The target was a GYD family protein from Methanobacterium: MQKYVLLGNWTDKARETFLEIPERVKLTKKIIGELKGSIEFFFTMGEYDFVAIIDMPDEESMVKYLFKAYEARYITIKTLRAWTDAEFAEMVSEI

The starting design was a 64-residue minibinder: GELTLEEFEEAIREGESEEFKEAAEEFLEQLKEIGISAQNLVNLFNKNPELKEEFIETVRKAAQ

Structure prediction before any mutation:
Amino acid sequence: MQKYVLLGNWTDKARETFLEIPERVKLTKKIIGELKGSIEFFFTMGEYDFVAIIDMPDEESMVKYLFKAYEARYITIKTLRAWTDAEFAEMVSEI
Amino acid sequence: GELTLEEFEEAIREGESEEFKEAAEEFLEQLKEIGISAQNLVNLFNKNPELKEEFIETVRKAAQ
């Protein structure tokens, strides 16, 4: 599984239908599940409107999700490829 | 046969419009930042031609 961190903001399009945002999040969870991934989603205050932690089985699955997110125009995101601290420790300790 | 990286990059440079080219380059940079190179994307397109069509449509809509 490959882990990603999304740092995101709502677009003006999303804000025009603000009350629909929770349903769009449910739809996103369904889409990611169909791609055999998982998502943990947080609404945030500060520079970003939300943060999400995504696990995907491969690059193709992540690319398919990013196409959908980009096409919909509800969010702008900065995507970070991520590893857990345990994963990083293992990478550093390899002989 | 198979799509090459050179053909893909040329198609972007010679794209439908300047807006298409800018949107494609922006999206490609976002993918590169997370370790998905243009070559990796070409390999995915050769493995799954439907994904290539999805890319083109995504960029087309972003360019509007």

The site centered on a helical stretch of the target, with hydrophobic V63, L66, F67 and Y70 running between acidic E59 and E60 at one end and E71 at the other. Beside it lay target strand residues Y4 and I77 to R81, and R73 in a loop. The binder covered the middle with F27 from helix 2 and with L51, E54, F55 and T58 from helix 4. Its I34 reached the strands, while helix 3 faced target E59 and E60.

All structures and effects described here were computed, by predicting each complex and scoring its interface, and none was measured. Each mutant was built on and compared with the reference, meaning the best design up to that point.

The first mutant was E26K, at a helix 2 glutamate that only grazed target Y70. It scored about level with the starting design, which remained the reference. The lysine found no lasting contact, suggesting that the charge here mattered little in this setting.

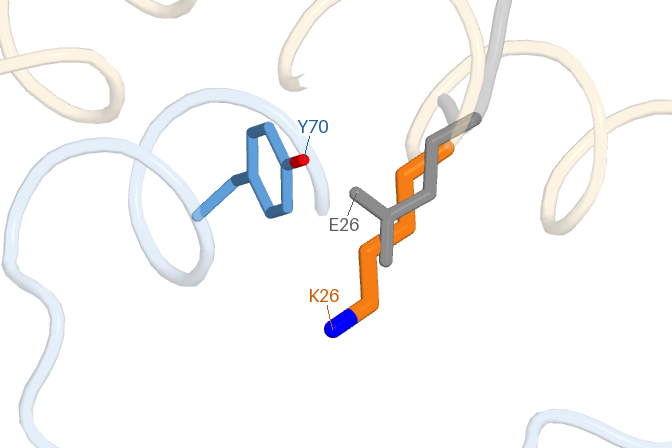
E26K beside target Y70, with the old side chain in gray, the new one in orange and target residues in blue. Dashes in these pictures mark polar contacts in a single prediction; the text goes by what most predictions agree on, which may be fewer bonds.

L44M replaced a helix 3 leucine that rested against target E60. The change was computed to be favorable, and the mutant became the reference. Methionine kept that contact and also reached target E59 and V63. Its longer, flexible side chain probably fitted better where the acidic end of the site met the hydrophobic middle.

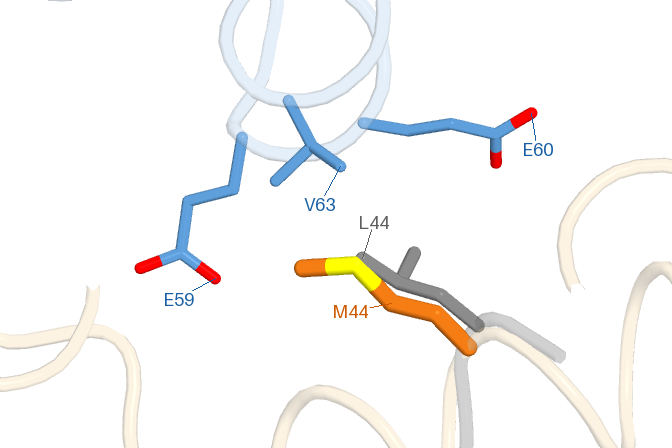
L44M with target E59, E60 and V63.

N40K/A62V changed a helix 3 asparagine that hydrogen-bonded to target E59, and a helix 4 alanine that touched target Y70 and made a backbone hydrogen bond to target R73. The modelled interaction got stronger, and both changes were carried forward. K40 formed a salt bridge with target E59, while V62 stayed against target Y70 without the bond to R73. Charge pairing is a plausible reason, as is the larger nonpolar surface of valine, but neither change was tested alone.

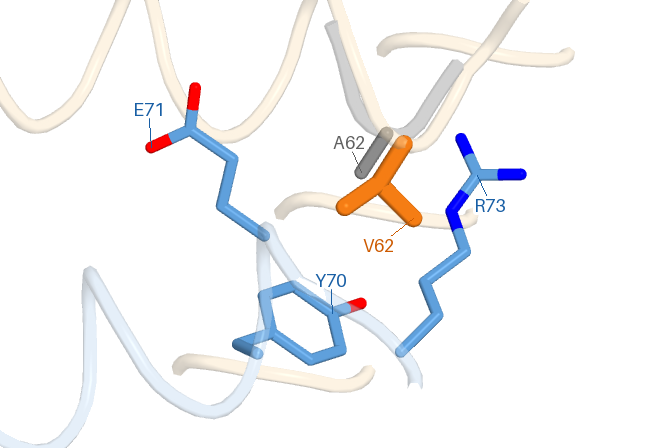
A62V with target Y70, E71 and R73.

V59I lengthened a helix 4 valine that had no stable contact with the target. This mutant scored above the reference and replaced it. The isoleucine reached target Y70, and binder E26 gained a hydrogen bond to the same tyrosine. The extra carbon may have helped helices 2 and 4 settle around the ring.

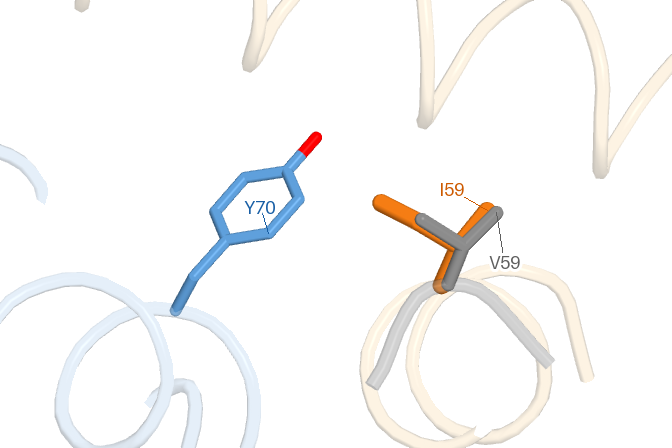
V59I with target Y70.

I34K/I36V/K40D altered the binder from helix 2 through to helix 3. I34 had lain against target Y4, T79 and L80, the loop residue I36 against target E59 and V63, and K40 had paired with target E59. Predicted affinity was much lower, and the reference stood. K34 shifted toward target L66, I77 and T79, hydrogen-bonding to the I77 backbone, and V36 touched only target V63. D40 put a negative charge next to target E59. Repulsion there and the loss of a hydrophobic side chain on the strands could both have contributed.

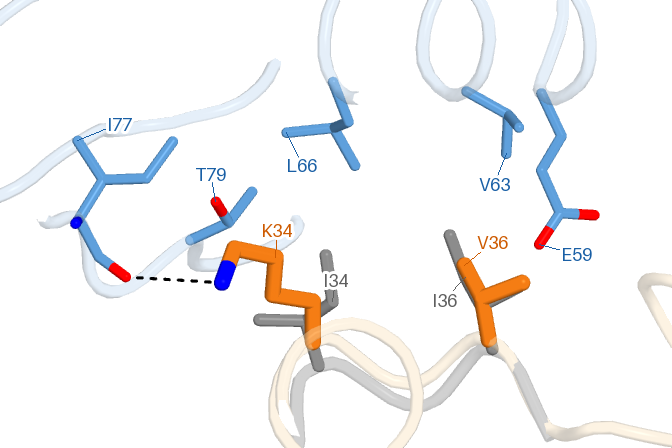
I34K and I36V with target E59, V63, L66, I77 and T79, the old binder overlaid on the new pose.

F27K/L51Y/T58Y replaced residues that all met target F67. F27 also touched target L66 and Y70, L51 target E60 and K64, and T58 target E71. The combination was computed to be strongly unfavorable and was dropped. K27 retained only target Y70, Y51 hydrogen-bonded to target E60 but left F67, and Y58 lay on target F67 and Y70. The hydrogen bonds to target Y70 from binder E26 and the A23 backbone also disappeared. A likely cost was the loss of nonpolar cover over the middle of the site.

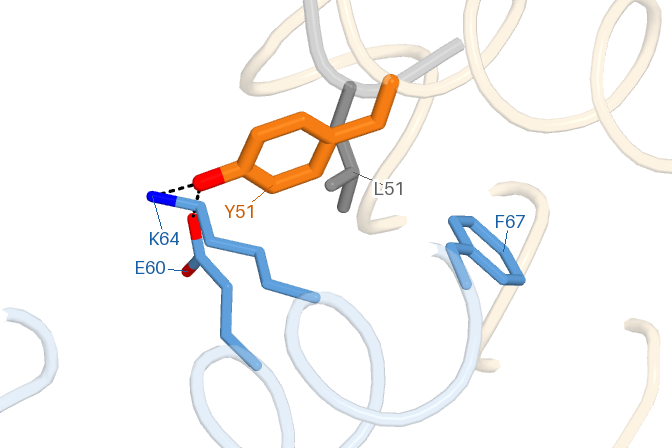
L51Y with target E60, K64 and F67.

In Q30A/L31A/T58E, the original Q30 had no regular partner, its helix 2 neighbor L31 touched target V63, and T58 sat against target F67 and E71. The mutant scored far below the reference. A30 met target Y70, but A31 only brushed target L66. E58 stayed on target F67 and formed a salt bridge with target K68, at the price of approaching the like-charged E71. Binder A23, E26 and F27 all lost interactions with target Y70. The new salt bridge apparently could not offset the poorer packing and nearby repulsion.

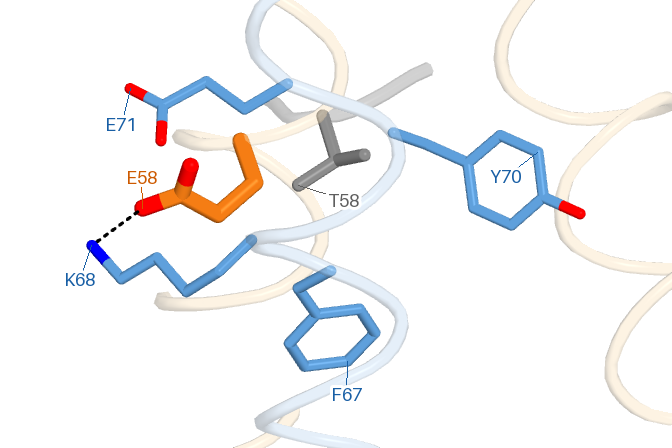
T58E with target F67, K68, Y70 and E71.

L41R exchanged a helix 3 leucine that made only glancing contact with target V63. The modelled interaction got much weaker, so leucine stayed. Arginine found no steady partner, binder I34 lost target L80, and I36 lost target V63, although F45 gained target F67. Direct contacts do not explain so large an effect. The leucine may have supported the binder's own core, where a charge would be hard to accommodate.

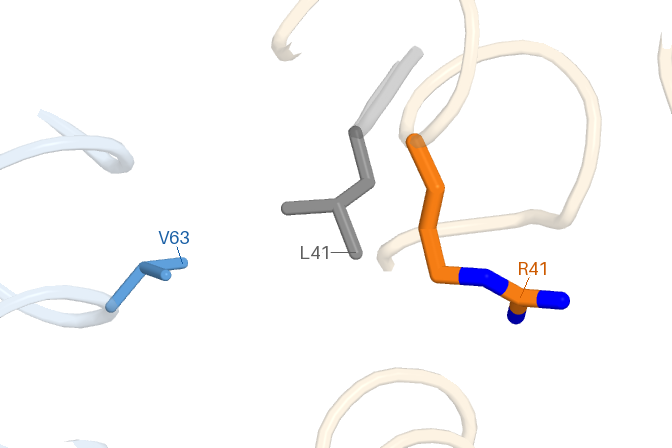
L41R with target V63.

K21E reversed the charge of a helix 2 residue lying away from the target. It was predicted to be harmless but brought no gain, and was not kept. The glutamate made no contact either, which probably explains the indifference.

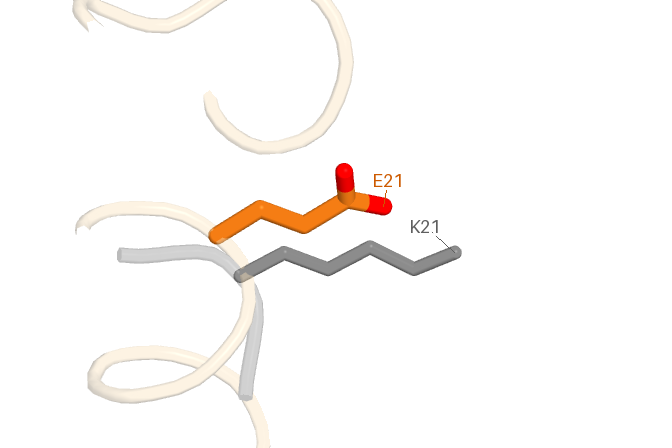
K21E, with no target residue near enough to draw.

E25L put a hydrophobic side chain in place of a helix 2 glutamate with no target partner. Predicted affinity was essentially unchanged, as was the reference. The leucine also stayed clear of the target, so its nonpolar surface presumably had nothing there to cover.

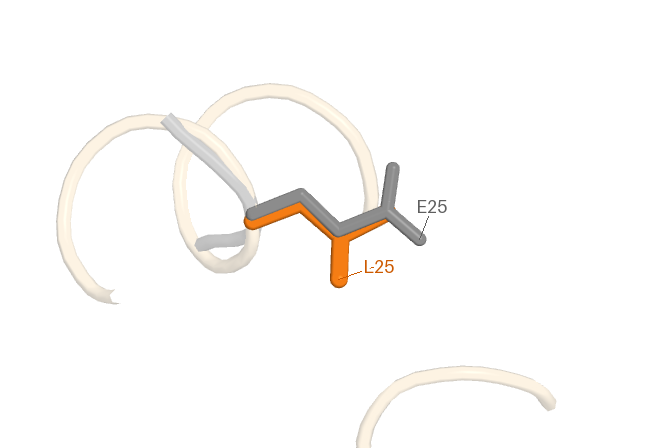
E25L, with no target residue within drawing range.

E54M/T58W changed neighbors on helix 4 that both leaned on target F67, with T58 also touching target E71. The pair was predicted to be very harmful and was discarded. Both new residues kept those contacts, M54 adding target K64 and W58 adding target K68. Around target Y70, however, the hydrogen bonds from binder A23 and E26 and the contact from I59 were lost, while Q30 moved in. The bulky tryptophan may have displaced the binder, though its effect was not separated from that of the methionine.

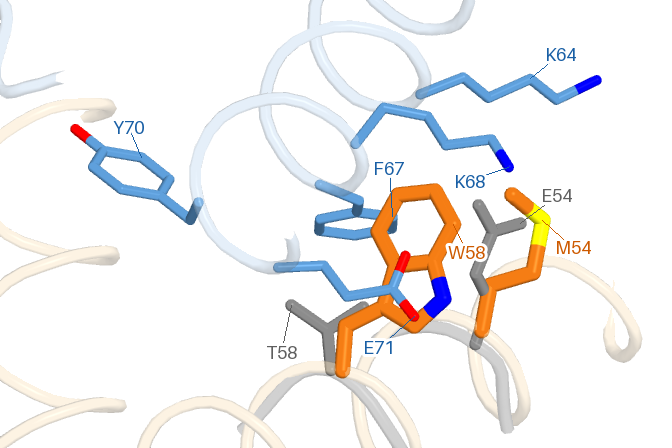
T58W and E54M with target K64, F67, K68, Y70 and E71.

I34Y placed an aromatic ring where isoleucine had contacted target Y4, T79 and L80. It scored below the reference and was not adopted. The tyrosine kept target Y4 and T79 but traded L80 for L66, while binder I36 lost target V63 and M44 lost target E60. Together with the earlier mutant containing I34K, this suggested that the strands suit a compact aliphatic side chain.

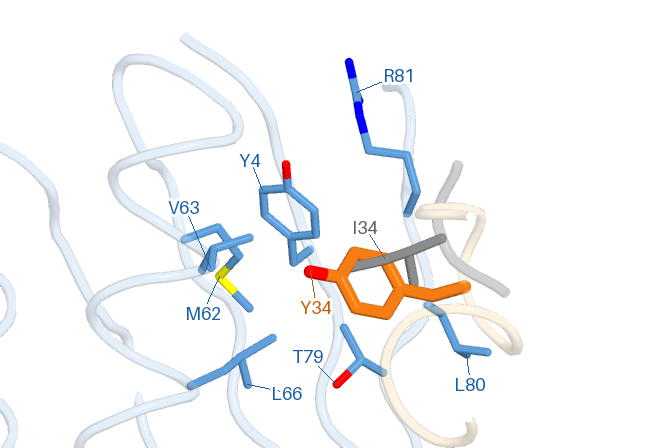
I34Y with target Y4, M62, V63, L66, T79, L80 and R81.

E54D shortened the glutamate that lay against target F67. The change was computed to be neutral, and the reference was retained. Aspartate still reached the ring, so the full length of glutamate seemed unnecessary.

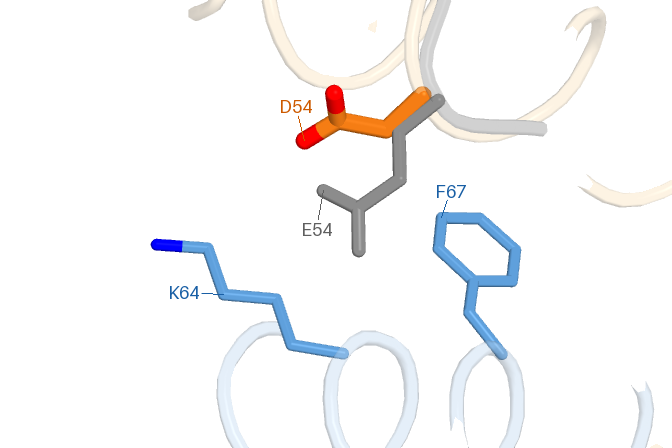
E54D with target K64 and F67.

G1S/E2K altered the binder's N-terminal loop, where neither residue engaged the target. The mutant scored about the same as the reference and was not carried forward. The new residues were equally uninvolved, as expected for a terminus outside the interface.

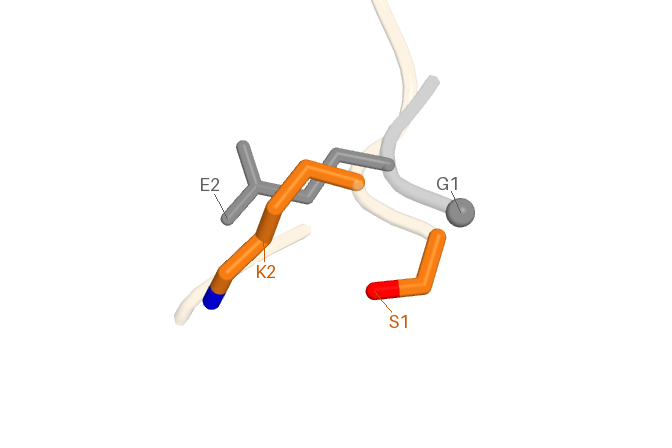
G1S and E2K, with no target residue close enough to show.

G1S/E10R/Q30M changed the terminus, helix 1 and helix 2, at positions that all lacked a persistent target contact. Predicted affinity was higher, and this mutant became the reference. M30 lay against target Y70 and I77, spanning helix and strand, while S1 and R10 remained off the interface. The gain came despite binder I36 losing target V63, M44 losing target E60 and I59 losing target Y70. The contacts make methionine the likeliest contributor, but Q30M was not tested alone and an indirect effect of the other changes remains possible.

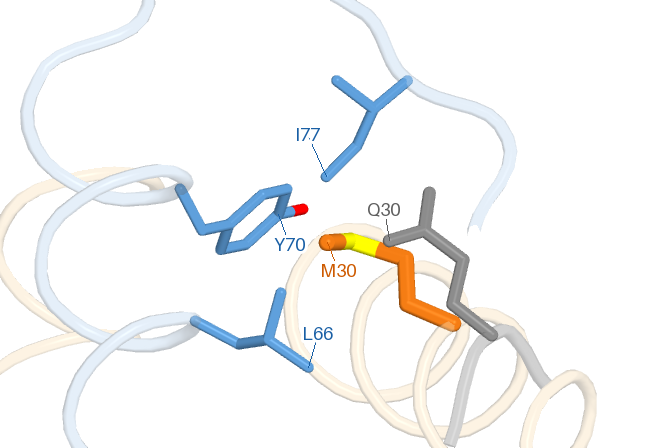
Q30M with target L66, Y70 and I77.

I36L/K61L/V62L introduced leucines where I36 had touched target E59, K61 had formed a salt bridge with target E71, and V62 had rested on target Y70. The modelled interaction became far weaker, leaving the reference in place. L36 added target V63 and L62 kept target Y70. L61 still touched target E71 and made a backbone hydrogen bond to target R73, but the salt bridge was gone. So were the hydrogen bonds from binder A23 and E26 to target Y70. The missing charge pair, crowding near the tyrosine, or both could account for the result.

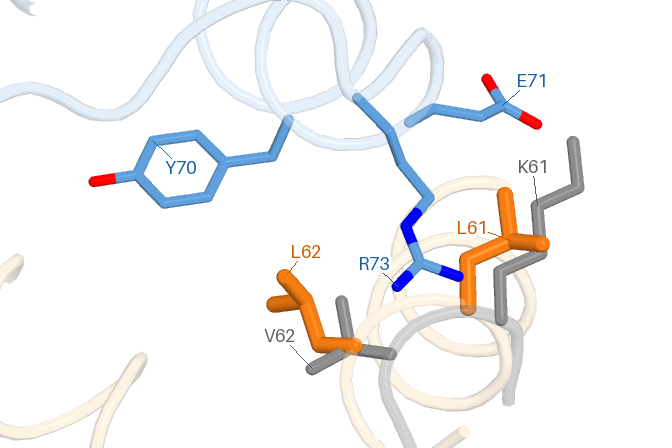
K61L and V62L with target Y70, E71 and R73, the old binder superimposed on the new pose.

The best design overall carried G1S/E10R/Q30M/N40K/L44M/V59I/A62V. It scored far above the starting design, and its interface was predicted with confidence.

Its sequence was: SELTLEEFERAIREGESEEFKEAAEEFLEMLKEIGISAQKLVNMFNKNPELKEEFIETIRKVAQ

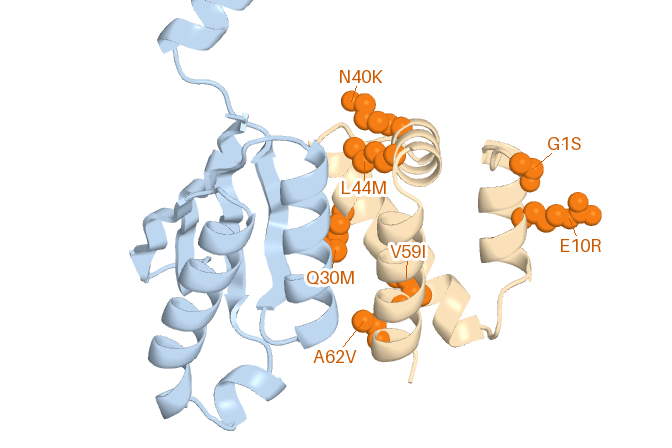
The whole final complex, with the target in pale blue, the binder in pale orange and side chains that differ from the start as orange spheres.

Against this target, the predictions favored a closely fitted hydrophobic center with a positive charge at each end. Binder F27 covered target L66, F67 and Y70, while L51, E54, F55 and T58 surrounded target F67, with aspartate serving equally well at position 54. Toward the strands, isoleucine was preferred at binder position 34, and M30 linked target Y70 to I77. Modest nonpolar extensions were predicted to help at binder positions 44 and 59, and valine at 62 was part of a favorable pair. At the ends, binder K40 and K61 paired with target E59 and E71, and N48 hydrogen-bonded to target E60.

The predictions disfavored arginine at binder position 41 and tyrosine at 34, each tested alone. The other warnings came from combined changes and are less certain: lysine at 27 or 34, alanine at 31, removal of either flanking lysine, and a bulky or acidic residue at 58. Changes confined to positions 1, 2, 21 and 25, away from the target, made little difference. Every mutant that lost the hydrogen bonds from binder A23 and E26 to target Y70 scored far below its reference, even when it gained contacts elsewhere, so the predictions favored adding nonpolar contact around that tyrosine while leaving those bonds intact.